The binder covered a surface of its target, a Radical SAM protein, that combined a short stretch of strand, a cysteine-containing loop with exposed backbone, and a hydrophobic patch rich in aromatic side chains. Charged residues were scattered among these features.

Target sequence: MQGLKRKYYRFRHARYYGGIATLDAVGCCLLCAYCWNYFRNLNPEKYGKFYSAREACEKALRIVERKGINKVRVSGAEPILGKKSFKHLVNLIELVLDKKPEITFILETNGIILGYREKFCKRLANYPVLVRVSLKGWDEKSFELISGAEGKFFEFPLVALKNLRDYGVEAWPAIMHEIFGKEGREKIRKKLEEFGIKEIEEEYLEAYPFVIKNLKERNVEVKY

Starting minibinder, 64 residues: MKTLTKEERKQRREEFLSVLDTTVDYIKKGKNDEANFYFINHASGKLSLFLEDEEFKERMDVII

Predicted complex (target, then binder):
């Protein structure tokens, strides 16, 4: 029982990290200008189905076995949106690791709710999960423009990184290369140093036509 | 999506309040699956606009 479900629209193999079983969710607390899943997250009622953690685990492990890989992630949306989605995520992590303890579970998150609720960070410390926190700006103004959220939430992912690492969770930031550019990257690097964080992963923009349109409508520059 | 005007933000605030109230009502009735389903389907894209809204804090404490 079980039972708290999360909405997914696709289960796939992806080549990132040398091969990873990917559960594409629906529902995010942000509407980032460059999100490749923008329209599903804008119109969540129209897409996907609700799955239990057991059902999602079975889908993920089938891919793991078929492809001979050892990694699982949730993508497409934000896995943590509140108490119920967090409980689903924890149940999923537990089920995956109970069945195949050698699996690396990578939690990809924008860090907003983790920054809002430190106790979720503490709970994650019970598991050998890796956490990648995607930063959506280098200051309040850029965060607001890029993420569609209020600029005051810019620091929430930074707080999430600090809390996760304080509890002993392996966590690191990621940034979108073409959106941050040289100046944005330097500004966030300095800010992260204030939190004792030196490593930054760079992601690269998938410039679908609708992404480029969304970026232009928000006056977000693409810095090649 | 464009930057929100003042009027659009006010409308979204009212819509999100309704989403929070409905979600809390499901929770109070012990309908946890319905609360979860409803929140995912209706809060996506709106939550971060109002996460620390002072008038919504009690509702957020129940849900988040």

The binder's second helix lay against target Arg6, Glu45, Phe50 and Lys84. The following loop ran along target Cys28 and Cys29 to the patch formed by Ile113, Tyr116, Phe153 and Phe156, while the C-terminal segment hydrogen-bonded to target Lys83.

All structures and binding effects described here were computed, not measured. Each variant introduced a few swaps into the binder and was compared with its parent, the best design up to that point.

## Variant 1: Ala35Asp/His42Tyr/Met60Asp

In the parent, His42 on the second helix hydrogen-bonded to and rested against target Glu45. Ala35 grazed target Lys84, and Met60, on the third helix, grazed target Tyr116 and Arg117. These helical swaps in the binder were predicted to weaken binding greatly.

No reliable complex emerged, so there were no new contacts to interpret. Placing two carboxylates at formerly nonpolar positions may have been costly, but no swap was isolated.

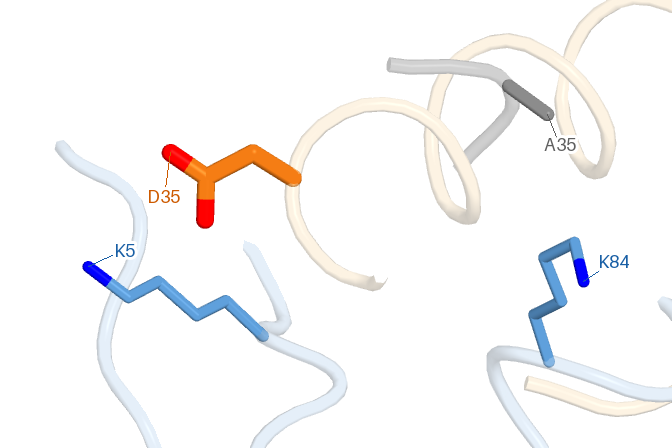
Ala35Asp overlaid on the parent's pose near target Lys5 and Lys84, with the old side chain gray, the new one orange and target residues blue. Here and below, any dashes link polar atoms that lie close in one sampled model; some don't hold up in repeat predictions, and the text doesn't count them.

## Variant 2: Leu47Ala/Ile63Met

Binder Leu47, in the loop, leaned on target Cys29, and Ile63 paired its backbone with that of target Lys83. The predicted affinity conferred by Leu47Ala/Ile63Met trailed the parent's by a wide margin.

The binder could not be placed with confidence. Alanine plausibly left the loop short of hydrophobic packing, although the methionine could also have contributed.

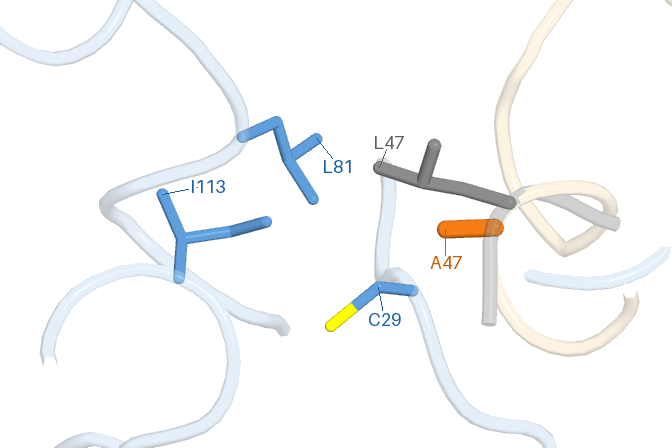
Leu47Ala overlaid on the parent's pose, with target Cys29, Leu81 and Ile113.

## Variant 3: Met1Gln/Asn32Gln

The binder's Met1 touched target Leu31, and Asn32, on the second helix, hydrogen-bonded to target Lys84. The computed outcome was no real change in binding, and the parent was kept.

Gln1 only brushed target Glu217 and Arg218. Gln32 retained the hydrogen bond and reached the target's own Met1, suggesting that a longer amide could do the same job.

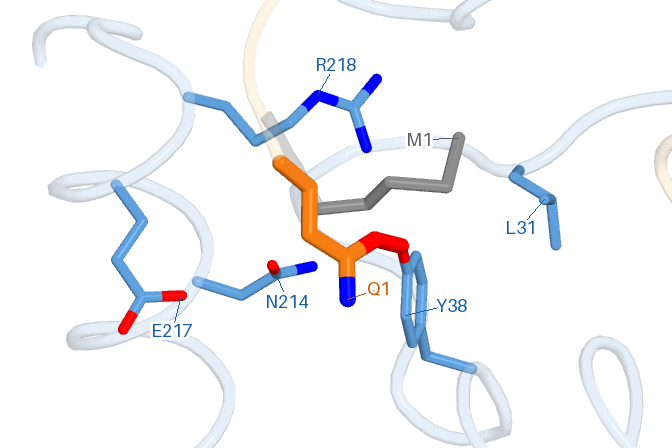
Met1Gln, with target Leu31, Glu217 and Arg218.

## Variant 4: Asn36Tyr/Leu47Asn/Glu52Asp

Binder Asn36 hydrogen-bonded to the backbone of target Lys5 and lay against Lys84. In the binder's loop, Leu47 met target Cys29, and Glu52 met target Tyr116, Phe153 and Phe156. The prediction was sharply reduced binding.

No dependable pose was found. Each swap carried a possible cost: a bulky ring replacing a hydrogen-bonding amide, a polar group replacing a hydrophobic one, and a shorter reach toward the aromatic patch.

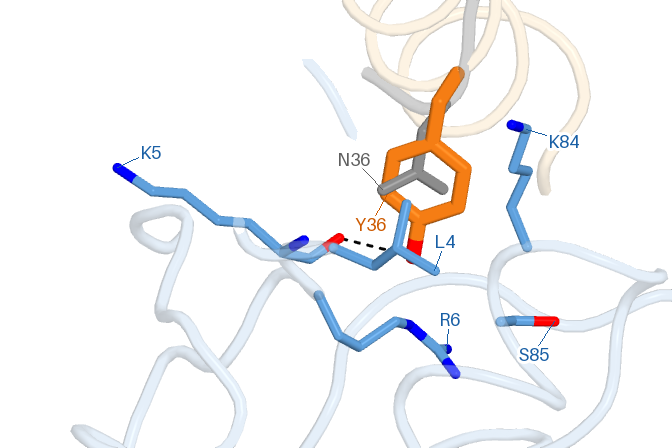
Asn36Tyr, with target Leu4, Lys5, Arg6 and Lys84.

## Variant 5: Asn41Leu/Glu52Asp

The binder's Asn41 hydrogen-bonded to target Lys7 and contacted Glu45 and Phe50, while its Glu52 lay on the aromatic patch. Modelled engagement of the target waned severely.

The placement of this variant was uncertain. Leucine cannot make the amide's hydrogen bond, but Glu52Asp was shared with the previous variant and remained an equally reasonable suspect.

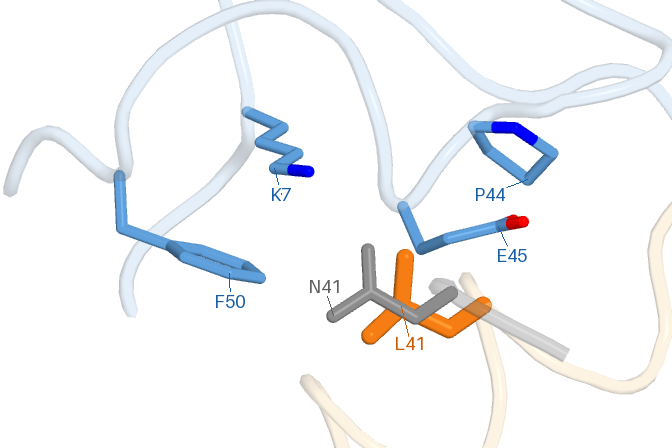
Asn41Leu, with target Lys7, Pro44, Glu45 and Phe50.

## Variant 6: Lys2Pro/Phe37Glu/His42Tyr

Binder Lys2 had no stable partner. On the second helix, Phe37 rested on target Phe50 and His42 hydrogen-bonded to target Glu45. The prediction was that this variant, if tested, should come out ahead of the parent, and all three swaps were carried forward.

Pro2 grazed target Arg218, Glu37 still met Phe50, and Tyr42 lay against Glu45 without the hydrogen bond. Elsewhere, binder Asn36 gained contact with target Leu4 and binder Leu49 with target Ala149, while binder Ser44 lost target Gly27. Glutamate may have suited the target's nearby basic N-terminal segment, though the credit could not be divided. His42Tyr, also present in variant 1, was evidently acceptable in this company.

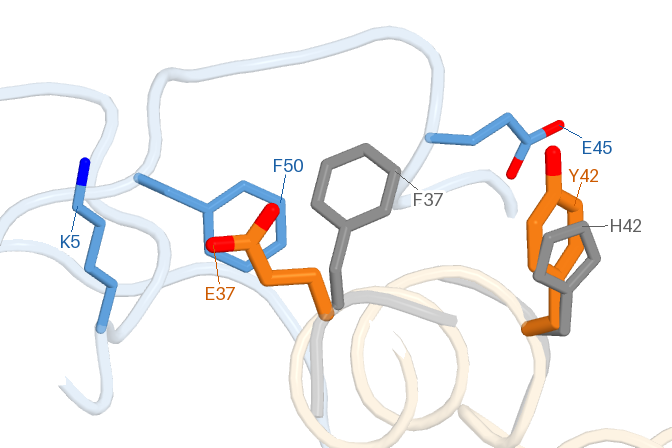
Phe37Glu and His42Tyr, with target Lys5, Glu45 and Phe50.

## Variant 7: Leu49Ile/Val62Phe

Binder Leu49 sat on target Ala149, and the backbone of Val62 hydrogen-bonded to target Lys83. These hydrophobic swaps in the binder were predicted to weaken binding.

Ile49 contacted target Glu150 instead, and Phe62 lost the hydrogen bond, scarcely reaching Lys83. Altered side-chain shapes may have displaced both segments. Regained contacts, of binder Ser44 with target Gly27 and binder Glu52 with target Tyr116, apparently did not compensate.

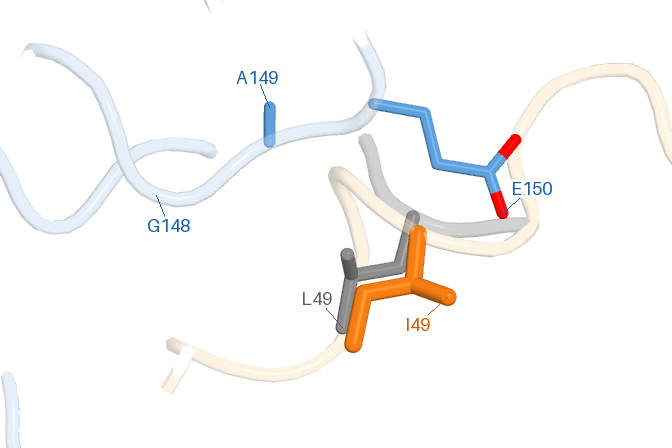
Leu49Ile, with target Gly148, Ala149 and Glu150.

## Variant 8: Met1Thr/Glu37Met

The backbone of binder Met1 hydrogen-bonded to target Arg218, and Glu37 lay on target Phe50. The computed affinity conferred by this pair roughly equalled that of the parent, which was retained.

Thr1 made no lasting contact, whereas Met37 stayed on Phe50. The terminal bond therefore seemed dispensable, and a negative charge at position 37 did not appear essential.

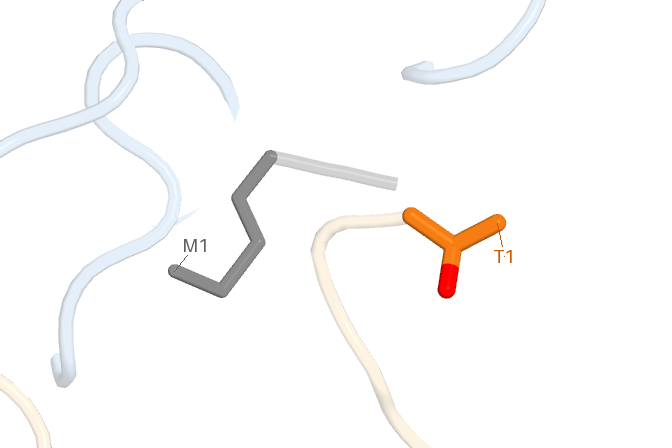
Met1Thr, with the parent overlaid on the variant's pose.

## Variant 9: Phe39Arg/Leu49Phe

Binder Phe39, on the second helix, pressed against target Leu81, and Leu49 against target Ala149. The predicted outcome was a large loss of binding.

The complex had no trustworthy arrangement. Arginine would have brought a charge to a hydrophobic contact, and phenylalanine might have crowded the target loop around Ala149; either could account for the result.

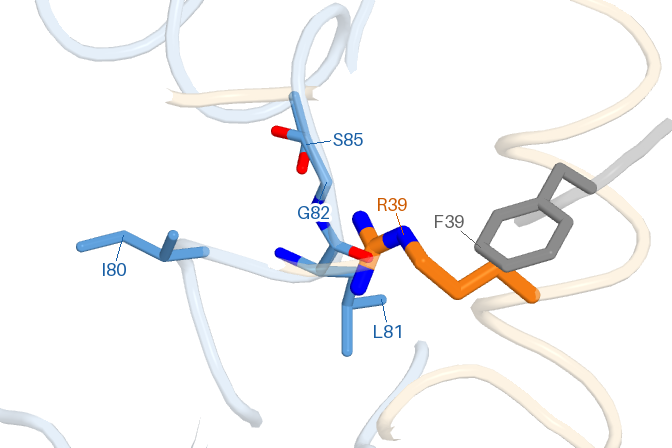
Phe39Arg overlaid on the parent's pose, with target Ile80, Leu81, Gly82 and Ser85.

## Variant 10: Ser48Gly/Glu52Gln

In the binder's loop, Ser48 hydrogen-bonded to the backbone of target Cys29, and Glu52 lay across target Phe153 and Phe156. The prediction was enhanced binding, and this variant became the parent.

Gly48 formed backbone-to-backbone hydrogen bonds with target Cys29 and Glu150, while Gln52 kept the aromatic contacts. Glycine's conformational freedom may have let the chain bridge two target loops, and a neutral amide is generally cheaper to bury than a carboxylate. Neither swap was examined alone.

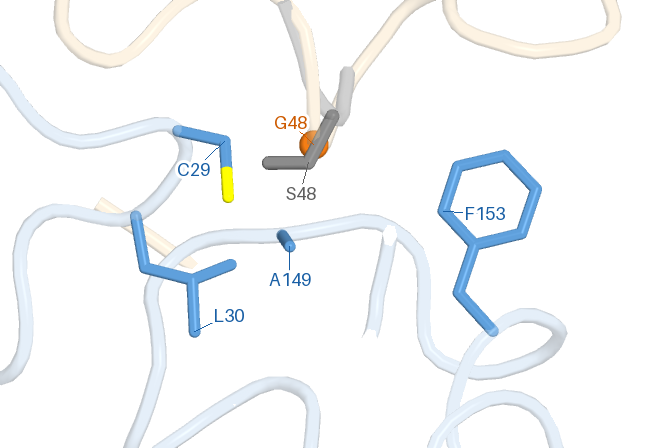
Ser48Gly, with target Cys29, Leu30, Ala149 and Phe153.

## Variant 11: Asn32Asp/Ile64Val

Binder Asn32 touched and hydrogen-bonded to target Lys84, and the terminal Ile64 nestled against target Gly82, Ile113 and Tyr116. Predicted engagement of the target fell steeply.

The contacts did not explain this. Asp32 formed a salt bridge with Lys84, and Val64 kept its predecessor's partners while adding a backbone hydrogen bond to target Arg117. Further contacts appeared elsewhere, showing that a busier modelled interface need not be a better one.

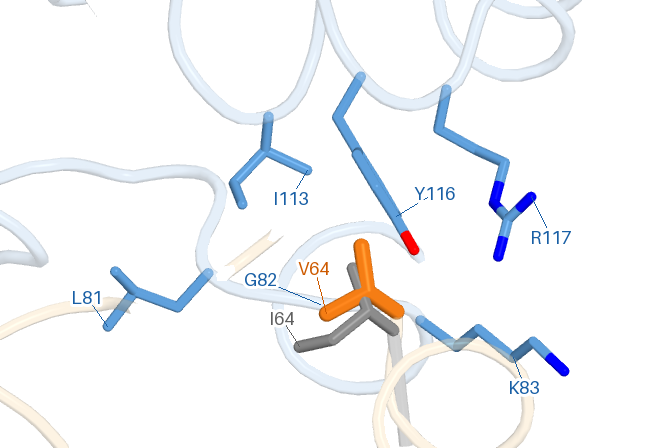
Ile64Val, with target Gly82, Ile113, Tyr116 and Arg117.

## Variant 12: Met1Phe/Ser44Ala/Ile64Val

Binder Ser44, just past the second helix, hydrogen-bonded to the backbones of target Cys28 and Asn41 and touched target Pro44. Binder Met1 lay on target Arg218, and Ile64 on target Gly82, Ile113 and Tyr116. If tested, this variant was expected to come out about level with the parent, and it was not adopted.

Phe1 skimmed target Gly148 and Arg218, Ala44 exchanged the hydrogen bonds for contact with target Leu81, and Val64 kept the same neighbors. In this combination, the serine hydroxyl seemed expendable.

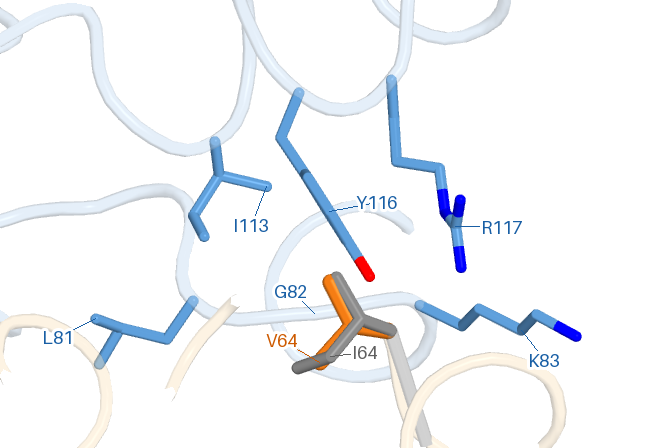
Ile64Val, with target Leu81, Gly82, Ile113 and Tyr116.

## Variant 13: Ile27Val/Leu51Ile/Ile64Val

Binder Ile27, on the first helix, contacted target Lys84. Leu51 spanned target Ile113, Tyr116, Phe153 and Phe156, and Ile64 shared the first two of these. Although conservative, these swaps in the binder were predicted to weaken binding greatly.

Val27 hardly reached Lys84, Ile51 kept only Tyr116 and Phe153, and binder Asn36 lost target Leu4. Val64 held its contacts. Branching closer to the backbone plausibly stopped Ile51 from covering the patch, though the shorter valines may have added to the loss.

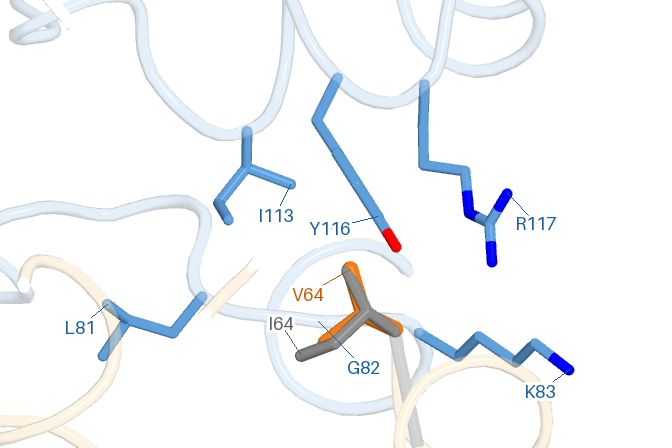
Ile64Val, with target Gly82, Lys83, Ile113 and Tyr116.

## Variant 14: Glu37Leu/Leu47Tyr

Binder Glu37 touched target Phe50, and Leu47 now lay against both target Cys29 and Leu81. The modelled affinity conferred by this pair trailed that of the parent.

Leu37 remained on Phe50, but Tyr47 found no consistent partner. Despite new contacts at binder Met1 and Ile40, the salt bridge from binder Arg9 to target Glu150 disappeared, as did the links from Ile27 to target Lys84 and Ser44 to target Cys28. Tyrosine probably fitted the leucine's site poorly and shifted the binder.

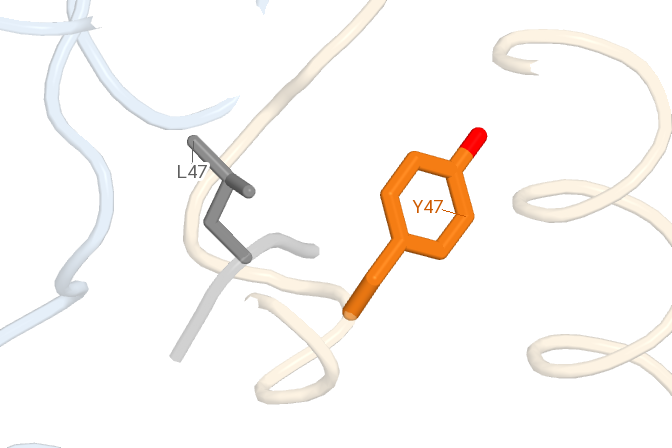
Leu47Tyr, with the parent overlaid on the variant's pose.

## Variant 15: Pro2Arg/Ser44Pro/Ile64Val

Binder Pro2 rested on target Arg218, Ser44 bonded to the target backbone at Cys28 and Asn41, and Ile64 bordered the hydrophobic patch. The computed outcome was essentially unchanged binding, so the parent stayed.

Arg2 had no steady partner, and the new proline lay against target Gly27 and Pro44. Backbone hydrogen bonds formed from binder Val64 to target Arg117 and from Leu51 to target Tyr116, while that from Val62 to target Lys83 vanished. Target Ile113 met binder Leu47 instead of Leu51. Gains and losses may have roughly cancelled.

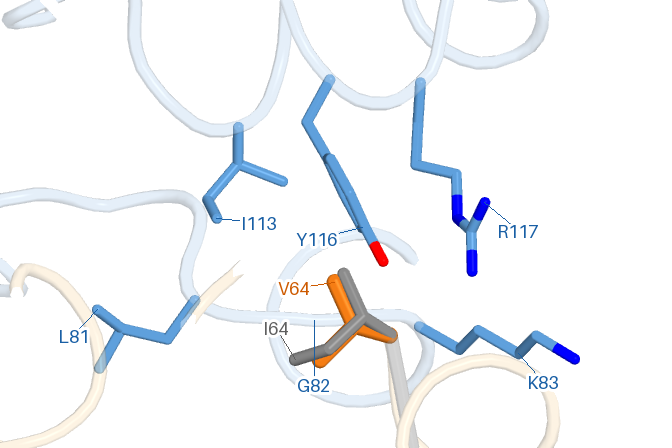
Ile64Val, with target Lys83, Ile113, Tyr116 and Arg117.

## Variant 16: Ser44Ala/Ile64Val

This pair repeated variant 12 without Met1Phe, removing the hydroxyl that bonded to target Cys28 and Asn41 and trimming the side chain beside target Ile113 and Tyr116. The prediction was greatly reduced binding.

Ala44 touched target Gly27 and Pro44, and Val64 kept its packing and added a backbone bond to target Arg117. The lost serine bonds were not a sufficient explanation, since variants 12 and 15 also lacked them. Phe1 apparently offset this pair in variant 12, but its faint contacts did not reveal how.

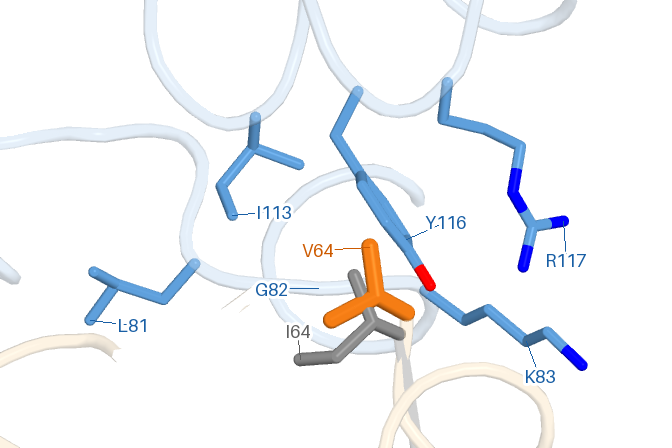
Ile64Val, with target Gly82, Ile113, Tyr116 and Arg117.

## Variant 17: Asp33Gln/Gly45Lys

Binder Asp33 only brushed target Leu4, whereas Gly45 paired its backbone with that of target Cys28. Computed engagement of the target dropped sharply.

No convincing pose remained. Because glycine allows backbones to approach closely, a lysine there probably lacked room, although Asp33Gln could not be excluded.

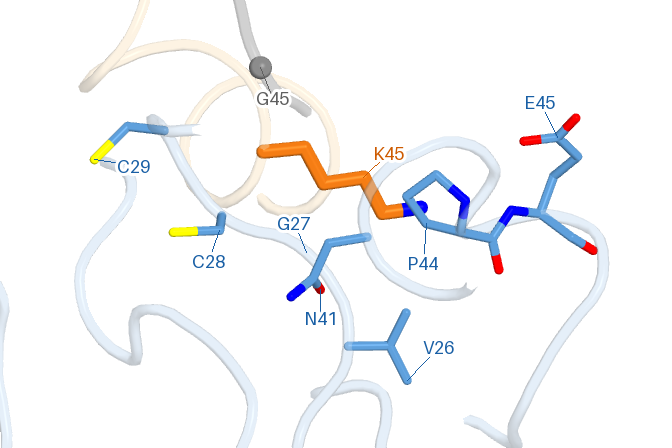
Gly45Lys overlaid on the parent's pose, with target Gly27, Cys28, Cys29 and Asn41.

## The resulting design

The best design by predicted binding was variant 10, which carried Lys2Pro/Phe37Glu/His42Tyr/Ser48Gly/Glu52Gln. It ranked above the starting design, and its interface was modelled with confidence.

Final sequence: MPTLTKEERKQRREEFLSVLDTTVDYIKKGKNDEANEYFINYASGKLGLFLQDEEFKERMDVII

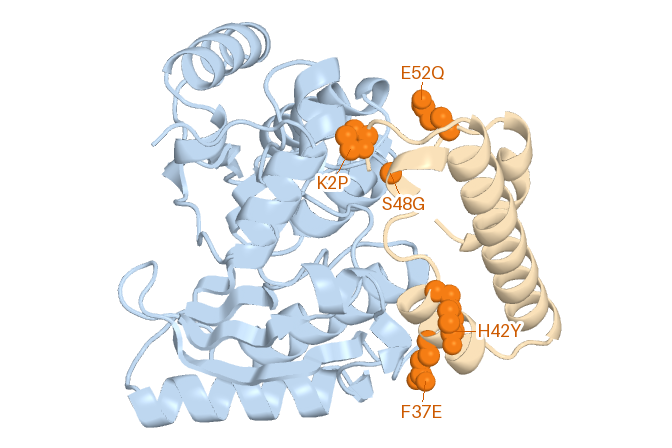
The whole final complex, with the target pale blue, the binder pale orange and side chains that differ from the start as orange spheres.

## What the predictions favored

The predictions favored a binder loop that followed the target's backbone closely, with glycine at positions 45 and 48. Around these, leucines at 47, 49 and 51 covered target Cys29 and Leu81, Ala149, and the aromatic patch, respectively, and neutral Gln52 lay on target Phe153 and Phe156.

On the second helix, the favored design kept amides at 32, 36 and 41 for hydrogen bonds to target Lys84, the Lys5 backbone and Lys7. It placed hydrophobic Phe39 and Ile40 against target Leu81 and Phe50, and Tyr42 against target Glu45. Binder Arg9 and Asp61 supplied salt bridges to target Glu150 and Arg117, and the backbone of residues 61 to 63 held target Lys83.

Binder positions 1, 2 and 37 appeared the most permissive. Swaps at 44 and 64 depended on their company, leaving serine and isoleucine the safer choices. Since swaps always came in groups, the changes to avoid were inferences: bulk at 45 or 62, charge at 32 or 39, aspartate at 52, and any reshaping of the loop leucines, even to isoleucine.